Scientist: The surface this nanobody covers on an archaeal dihydroneopterin aldolase takes in helices, a short strand and a loop bearing aromatic side chains.

The target sequence is MDIEDRYFKNISSRERVIFEGAITMGALFHQFVGTPVNSENAETLEKSIKEAMELQPCIEEVEVKIDRKMLEEAKSKFNYVSLNGDMLDIRVVSKYADKKAVLRMEYIEELKYPLMYVEDINE

The starting nanobody is EVQLVESGGGVVQPGGSLRLSCAASGFTFSSSKMSWVRQAPGKGPEWVSSILAVAGLTLYADSVKGRFTISRDNSKNTLYLQMNSLRPEDTALYYCARDEDINEVLEEVDGGLHSSQGTLVTVSS

Backbone model:
């Protein structure tokens, strides 16, 4: 069975890289928000997010950083804090055929919001 | 209604093993992120471990890493905690929680108001 011909022939390679990057970022971000995190497991969580996202279709590279300053400032009376989007800086490179897209998630101070957006498309 | 019932606790010698179970009902277990938390006698409660639904990711507090393994069986709506190489400091009441509820559960446990009784693990020689 040719999955590409059955399910994806209506969209271009450019549309495909945007779709795969966006769905990967949104779905896996939702999976990780709320996860208990502290300074001792932050690096492990970064690596796990990277590995999980890089297994998705059309995903070439993922970089994940959890803001250590925000993590320290959010200290609770317990041995963890719940990961939130404000702490995340994510960069996803998707690739399909000769197209690449770079998608980002980062906290935008002016908006007070972790914005997800398409940073660049290399046609 | 959401129900979580812990079991599998008991008395064990240092270096021994126990497996805890958490039976879940009243929500879609397979799509939920789950955690184990505990409260040792005379101490505040602490987070122990989490398991994510989709990615299969597991996380552990440093004090239990390498000794405890969290797992789930979605067909049985059951969360597990395999505890190996148990130490006296692992003595505690253990509770399971959905990650979205973990802060509420910990506050309730800390205040003595949590409705679940947990499961008691006692490690003593």
């Amino acid at each position: 069975m040719d999955i590409e011909d059955r399910y994806f022939k209506n969209i271009s390679s450019r549309e495909r890289v945007i779709f795969e990057g966006a769905i990967t970022m949104g779905a896996l971000f939702h999976q990780f928000v709320g996860t208990p995190v502290n300074s001792e497991n932050a690096e492990t969580l970064e690596k796990s997010i990277k590995e999980a996202m890089e297994l998705q279709p059309c995903i070439e590279e993922v970089e994940v950083k959890i803001d250590r300053k925000m993590l320290e400032e959010a200290k609770s009376k317990f041995n963890y804090v719940s990961l939130n989007g404000d702490m995340l800086d994510i960069r996803v490179v998707s690739k399909y055929a000769d197209k690449k897209a770079v998608l980002r998630m980062e906290y935008i101070e002016e908006l007070k919001y972790p914005l997800m957006y398409v940073e660049d498309i290399n046609e | 209604e959401v129900q979580l019932v812990e079991s599998g606790g008991g008395v064990v010698q240092p270096g021994g093993s126990l497996r805890l179970s958490c039976a879940a009902s009243g929500f879609t277990f397979s799509s939920s992120k789950m955690s184990w938390v505990r409260q040792a006698p005379g101490k505040g409660p602490e987070w122990v471990s989490s398991i994510l639904a989709v990615a299969g990711l597991t996380l552990y507090a440093d004090s239990v890493k390498g000794r405890f393994t969290i797992s789930r069986d979605n067909s049985k709506n059951t969360l597990y905690l395999q505890m190996n190489s148990l130490r006296p400091e692992d003595t505690a009441l253990y509770y399971c929680a959905r990650d979205e509820d973990i802060n509420e559960v910990l506050e309730e446990v800390d205040g003595g108001l949590h409705s679940s009784q947990g499961t008691l693990v006692t490690v003593s020689s």

Numbering is sequential along each chain, not by an antibody scheme. What happens when the binder takes alanine 53 to asparagine and aspartate 99 to tyrosine?

Colleague: The pair is predicted to be neutral, so the start remains the baseline. Every structure and outcome here is computed, not measured. Asn53, like alanine, only grazes the target's Gln31. Tyr99 lies against the target's Gly34, Thr35 and Pro36, which aspartate hardly reaches, and hydrogen bonds to Thr35 and the Val33 backbone. The contacts don't explain why this brings no gain.

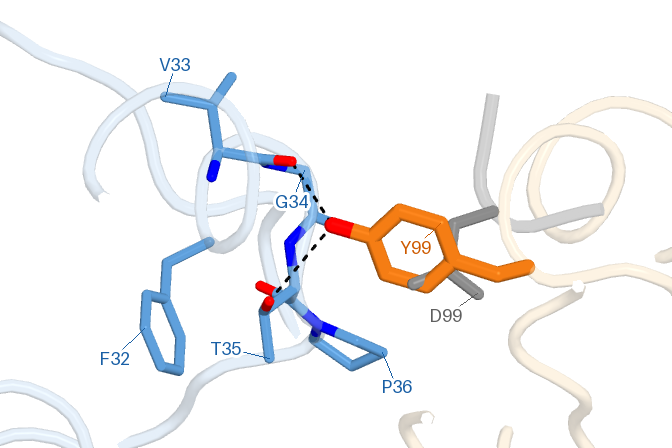
Aspartate 99 to tyrosine beside target residues Phe32 to Pro36, with the old side chain gray, the new one orange and the target's residues blue. The close-ups each come from a single predicted structure, whose polar contacts are dashed; the text counts only contacts that most of the models share.

Scientist: What about glutamate 107 to glycine?

Colleague: Computed binding goes down. Glu107 forms a salt bridge with the target's Lys77 and rests against its Phe78. Glycine, lacking a side chain, gives up the bridge and nearly all that packing, and may also loosen the binder's loop.

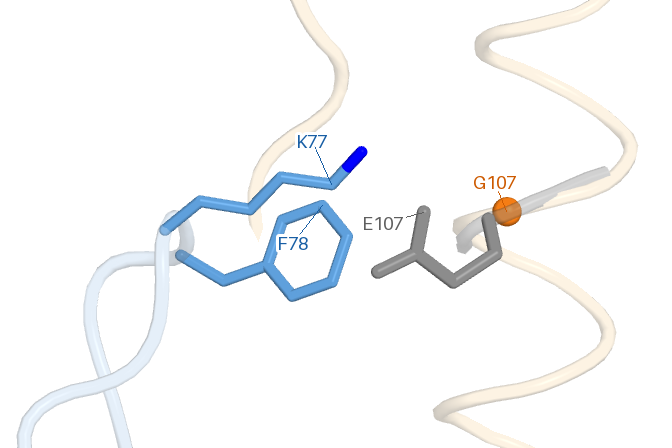
Glutamate 107 to glycine, with the target's Lys77 and Phe78.

Scientist: And leucine 52 to serine with leucine 59 to tyrosine?

Colleague: That design is predicted to be severely damaging. In the baseline, Leu52 contacts the target's Gln31 and Phe32, and Leu59 its Thr35 and Leu45. The variant cannot be placed reliably, so its contacts are unknown. Serine may remove useful nonpolar surface, or tyrosine may crowd its site, but neither can be blamed alone.

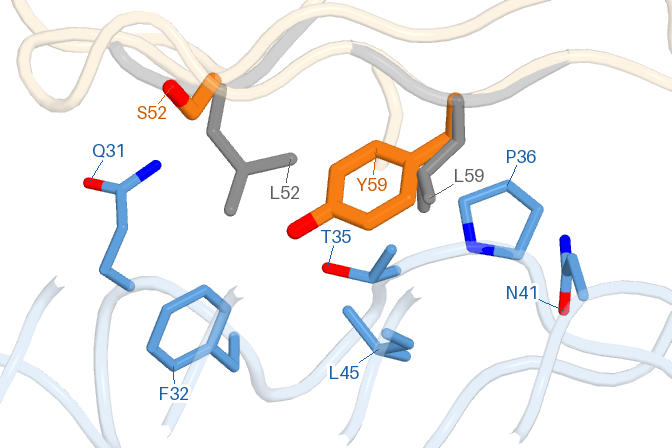
Leucine 59 to tyrosine and leucine 52 to serine, laid onto the earlier design's pose, near the target's Gln31, Phe32, Thr35 and Leu45.

Scientist: How does serine 35 to arginine fare?

Colleague: Predicted affinity is far lower. The binder's small Ser35 just brushes the target's Pro36, and with arginine no trustworthy arrangement emerges. There is probably too little room there for a long, charged side chain.

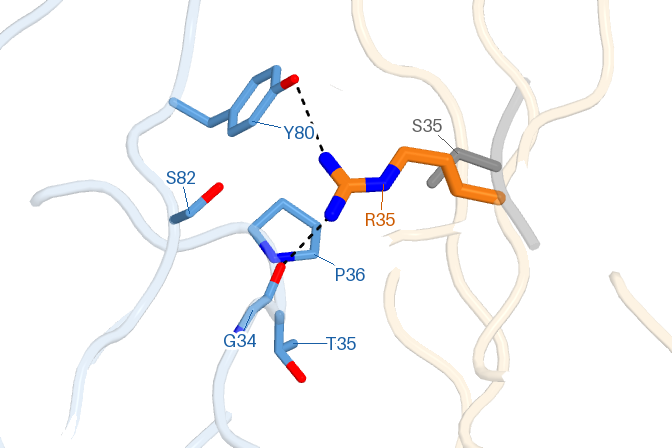
Binder serine 35 to arginine, with the target's Gly34, Thr35, Pro36, Tyr80 and Ser82.

Scientist: What does leucine 106 to valine do?

Colleague: It is predicted to strengthen binding, and Val106 joins the baseline. Both side chains sit against the target's Phe78 and Tyr80, and the gain comes even though the binder's Glu107 loses its salt bridge. The shorter, branched valine may fit those rings better, though the contacts don't settle it.

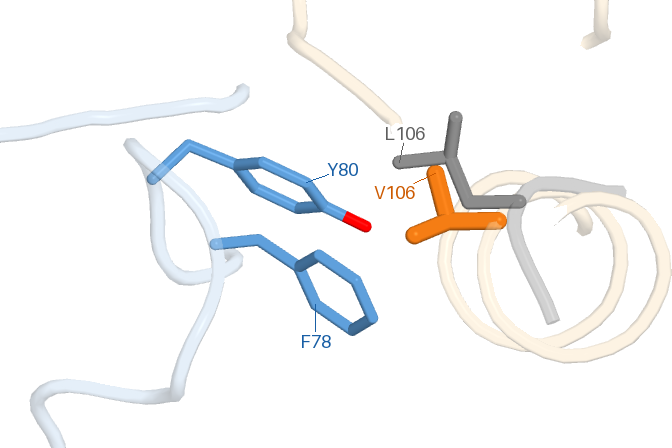
Leucine 106 to valine, beside the target's Phe78 and Tyr80.

Scientist: And valine 54 to isoleucine?

Colleague: The swap is predicted to be tolerated, with no real gain, so Val54 stays. Either residue leans on the target's Gln31, and the extra carbon finds no new partner.

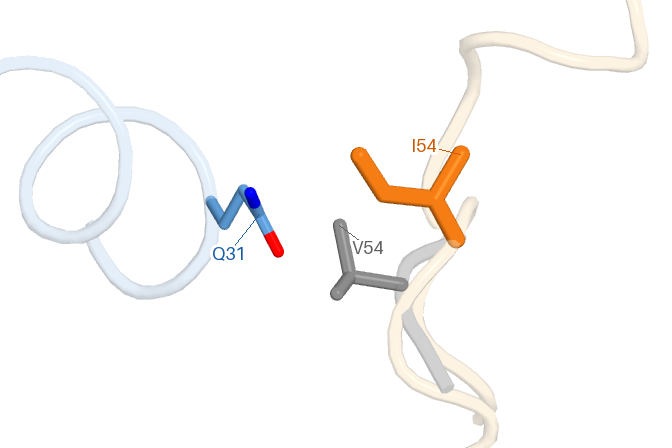
Valine 54 to isoleucine, next to the target's Gln31.

Scientist: What comes of leucine 52 to tyrosine?

Colleague: Predicted affinity is lower. In this baseline Leu52 contacts the target's Phe32. Tyrosine also reaches Gln31 and Thr35, hydrogen bonding to the latter. The binder's Lys33 gains a bond to the Gln31 backbone, while its Val54 loses touch with Gln31. The ring may disturb neighboring packing, so more contacts need not mean a better fit.

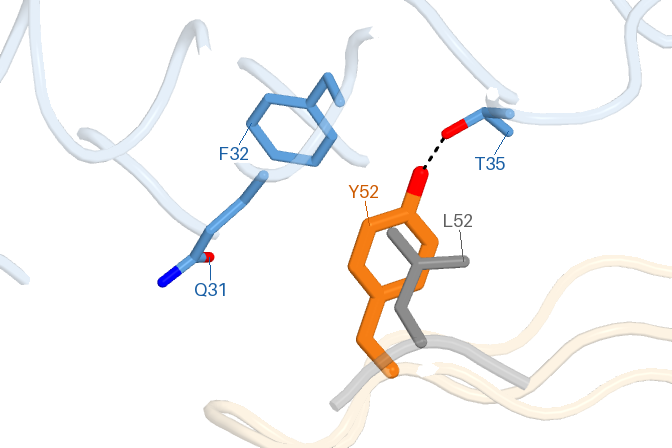
Leucine 52 to tyrosine, among the target's Gln31, Phe32 and Thr35.

Scientist: How about aspartate 110 to glutamate?

Colleague: Computed binding is essentially unchanged, and Asp110 is kept. Both acids pair with the target's Lys77 and touch its Phe78, suggesting that either length serves.

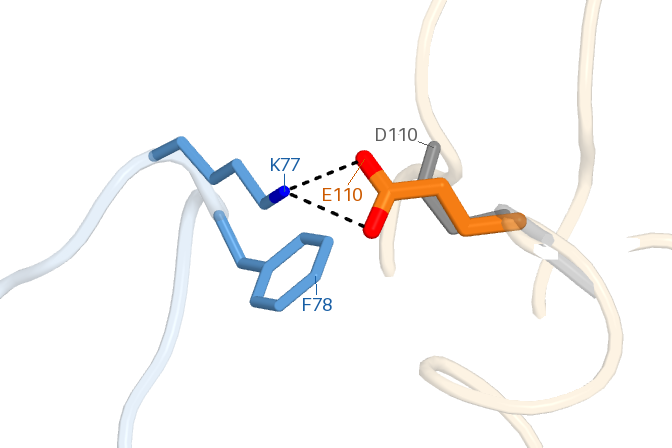
Aspartate 110 to glutamate, with the target's Lys77 and Phe78.

Scientist: And aspartate 99 to methionine?

Colleague: That is predicted to be beneficial, and Met99 is carried forward. It covers the target's Gly34, Thr35 and Pro36, which aspartate only skims, and the binder's Lys33 gains a hydrogen bond to the target's Gln31 backbone. A flexible nonpolar chain plausibly suits this strand. Coverage may not be enough, since the design with Tyr99 and Asn53 covers it too.

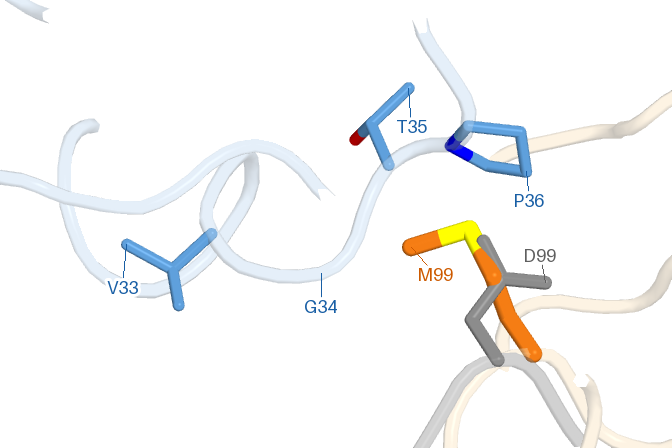
Aspartate 99 to methionine, along target residues Val33 to Pro36.

Scientist: What about leucine 52 to threonine with aspartate 110 to glutamine?

Colleague: Together they are predicted to weaken binding. Thr52 still meets the target's Phe32, with less nonpolar surface to offer. Gln110 stays against the target's Phe78 but, being uncharged, loses the salt bridge to Lys77. Either swap could be responsible, and an added hydrogen bond from the binder's Lys33 to the target's Val33 backbone doesn't compensate.

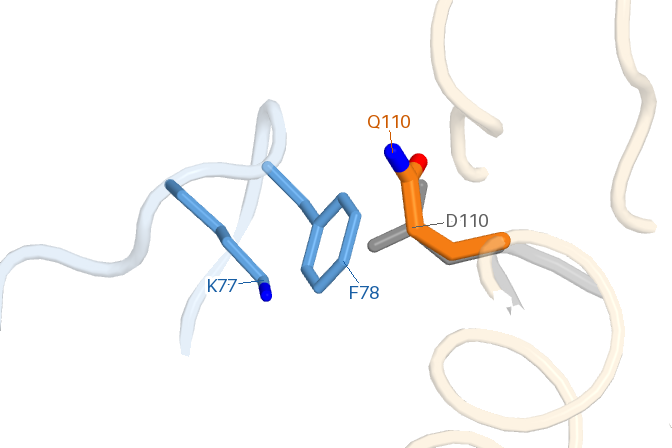
Aspartate 110 to glutamine, near the target's Lys77 and Phe78.

Scientist: And lysine 33 to asparagine with leucine 57 to isoleucine?

Colleague: Computed binding goes up, and both swaps enter the baseline. Lys33 hydrogen bonds to the target backbone at His30 and Gln31, whereas Asn33 scarcely meets Gln31. Ile57 keeps leucine's contact with the target's Phe32 and adds Ser48. Elsewhere, the binder's Val54 reaches Phe32 and its Glu107 regains the bridge to Lys77. Better packing may outweigh the lost hydrogen bonds, but the credit can't be divided.

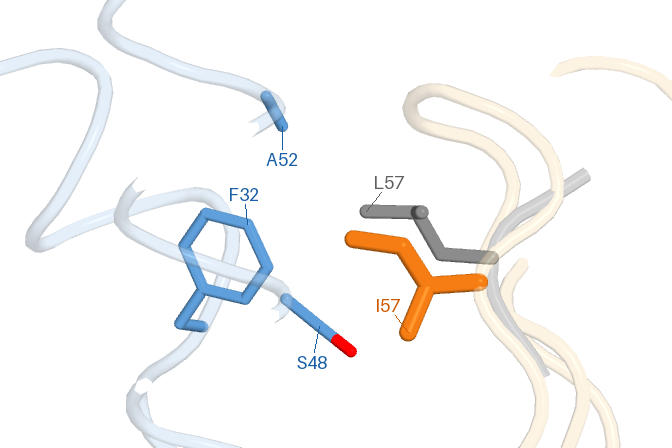
Leucine 57 to isoleucine, with the target's Phe32, Ser48 and Ala52.

Scientist: What happens with leucine 59 to glutamate?

Colleague: It is predicted to be strongly deleterious. Leu59 nestles against the target's Leu45, and the glutamate design has no dependable placement. Burying a charge against that nonpolar helix residue is probably costly.

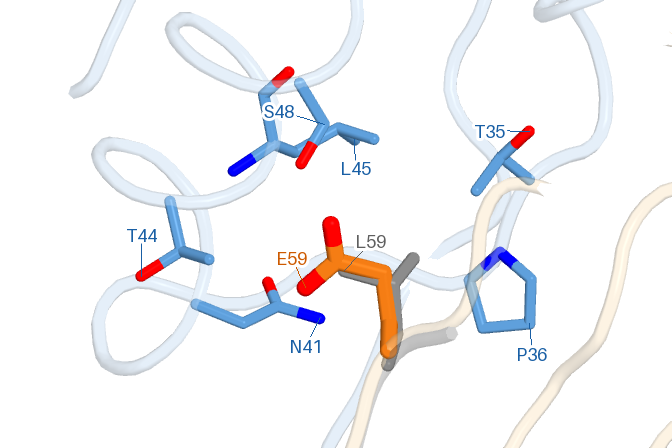
Leucine 59 to glutamate, near the target's Thr35, Asn41, Thr44 and Leu45.

Scientist: How do asparagine 33 to glutamate and serine 50 to tryptophan fare?

Colleague: This design has lower predicted affinity. Glu33 gives up asparagine's faint touch on the target's Gln31. Trp50 presses on the target's Thr35 and Pro36, where serine only grazes Pro36, and the binder's Leu59 picks up Thr44. However, its Met99 loses Pro36, and its Val54 loses Gln31 and Phe32. The bulky ring may displace its neighbors, though glutamate could also contribute.

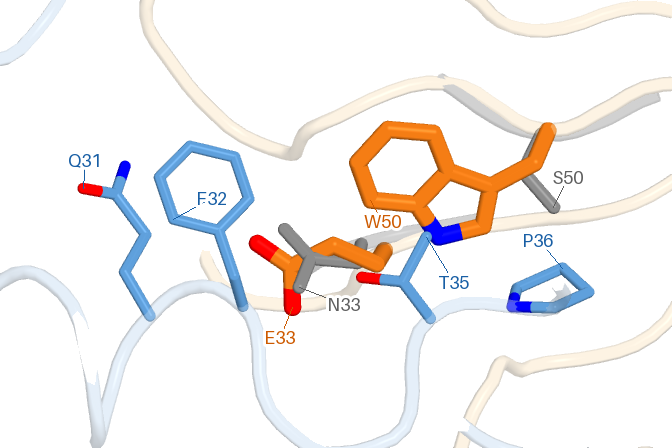
Serine 50 to tryptophan and asparagine 33 to glutamate, with the target's Gln31, Phe32, Thr35 and Pro36.

Scientist: What about isoleucine 57 to lysine with methionine 99 to serine?

Colleague: The pair is predicted to be damaging. Lys57 keeps the target's Ser48 and forms a salt bridge with its Glu51, but leaves Phe32. Ser99 hardly reaches the strand that methionine covers. The binder's Val54 trades the target's Phe32 for Ala52, and its Glu107 loses the Lys77 bridge. Lost nonpolar packing at either swapped position may outweigh the new contacts.

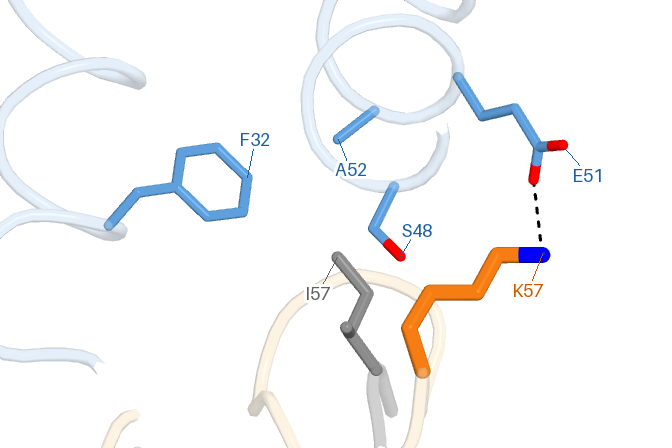
Isoleucine 57 to lysine, among the target's Phe32, Ser48, Glu51 and Ala52.

Scientist: And isoleucine 57 to threonine?

Colleague: Computed binding goes down. Thr57 retains the target's Ser48, but both it and the binder's Val54 lose Phe32. Threonine is branched like isoleucine but shorter and polar, which suggests that nonpolar reach toward that ring matters.

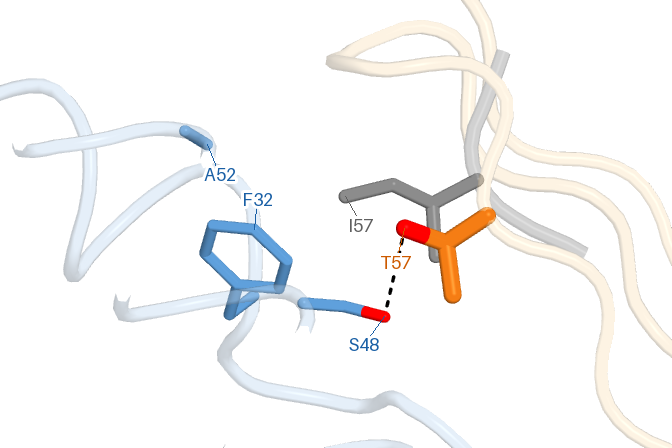
Isoleucine 57 to threonine, beside the target's Phe32, Ser48 and Ala52.

Scientist: Which design comes out best overall?

Colleague: The one carrying Asn33, Ile57, Met99 and Val106. Its predicted affinity is far higher than the start's, and its interface is modelled with confidence.

Its sequence is EVQLVESGGGVVQPGGSLRLSCAASGFTFSSSNMSWVRQAPGKGPEWVSSILAVAGITLYADSVKGRFTISRDNSKNTLYLQMNSLRPEDTALYYCARMEDINEVVEEVDGGLHSSQGTLVTVSS

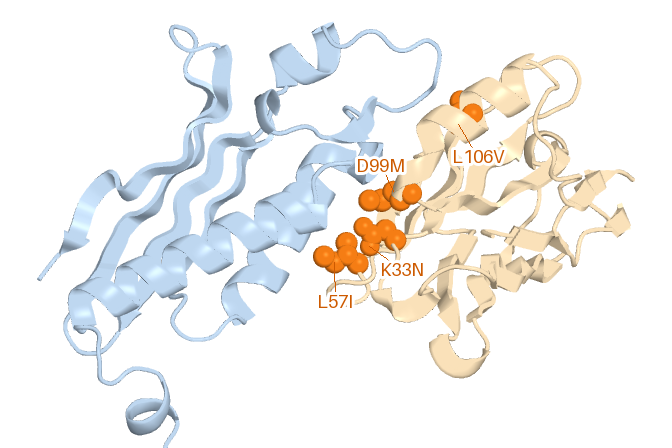
The whole final complex, with the target pale blue, the binder pale orange and side chains that differ from the start as orange spheres.

Scientist: So what does this target want from a binder?

Colleague: The predictions favor medium-sized nonpolar side chains across the helices and strand: binder Leu52, Val54 and Ile57 around the target's Phe32, Leu59 on its Leu45, and Met99 over its Thr35 and Pro36. At the target's loop, they favor compact Val106 against Phe78 and Tyr80, with acids at binder positions 107 and 110 near Lys77. The binder's Pro45, Trp47, Ile102 and Asn103 also contact that loop, though no swap tests them.

They argue most strongly against glutamate at binder position 59, arginine at 35, and Ser52 combined with Tyr59. They also disfavor tyrosine at 52, threonine at 57 and glycine at 107. Here, a close fit seems to count for more than added bulk or extra hydrogen bonds.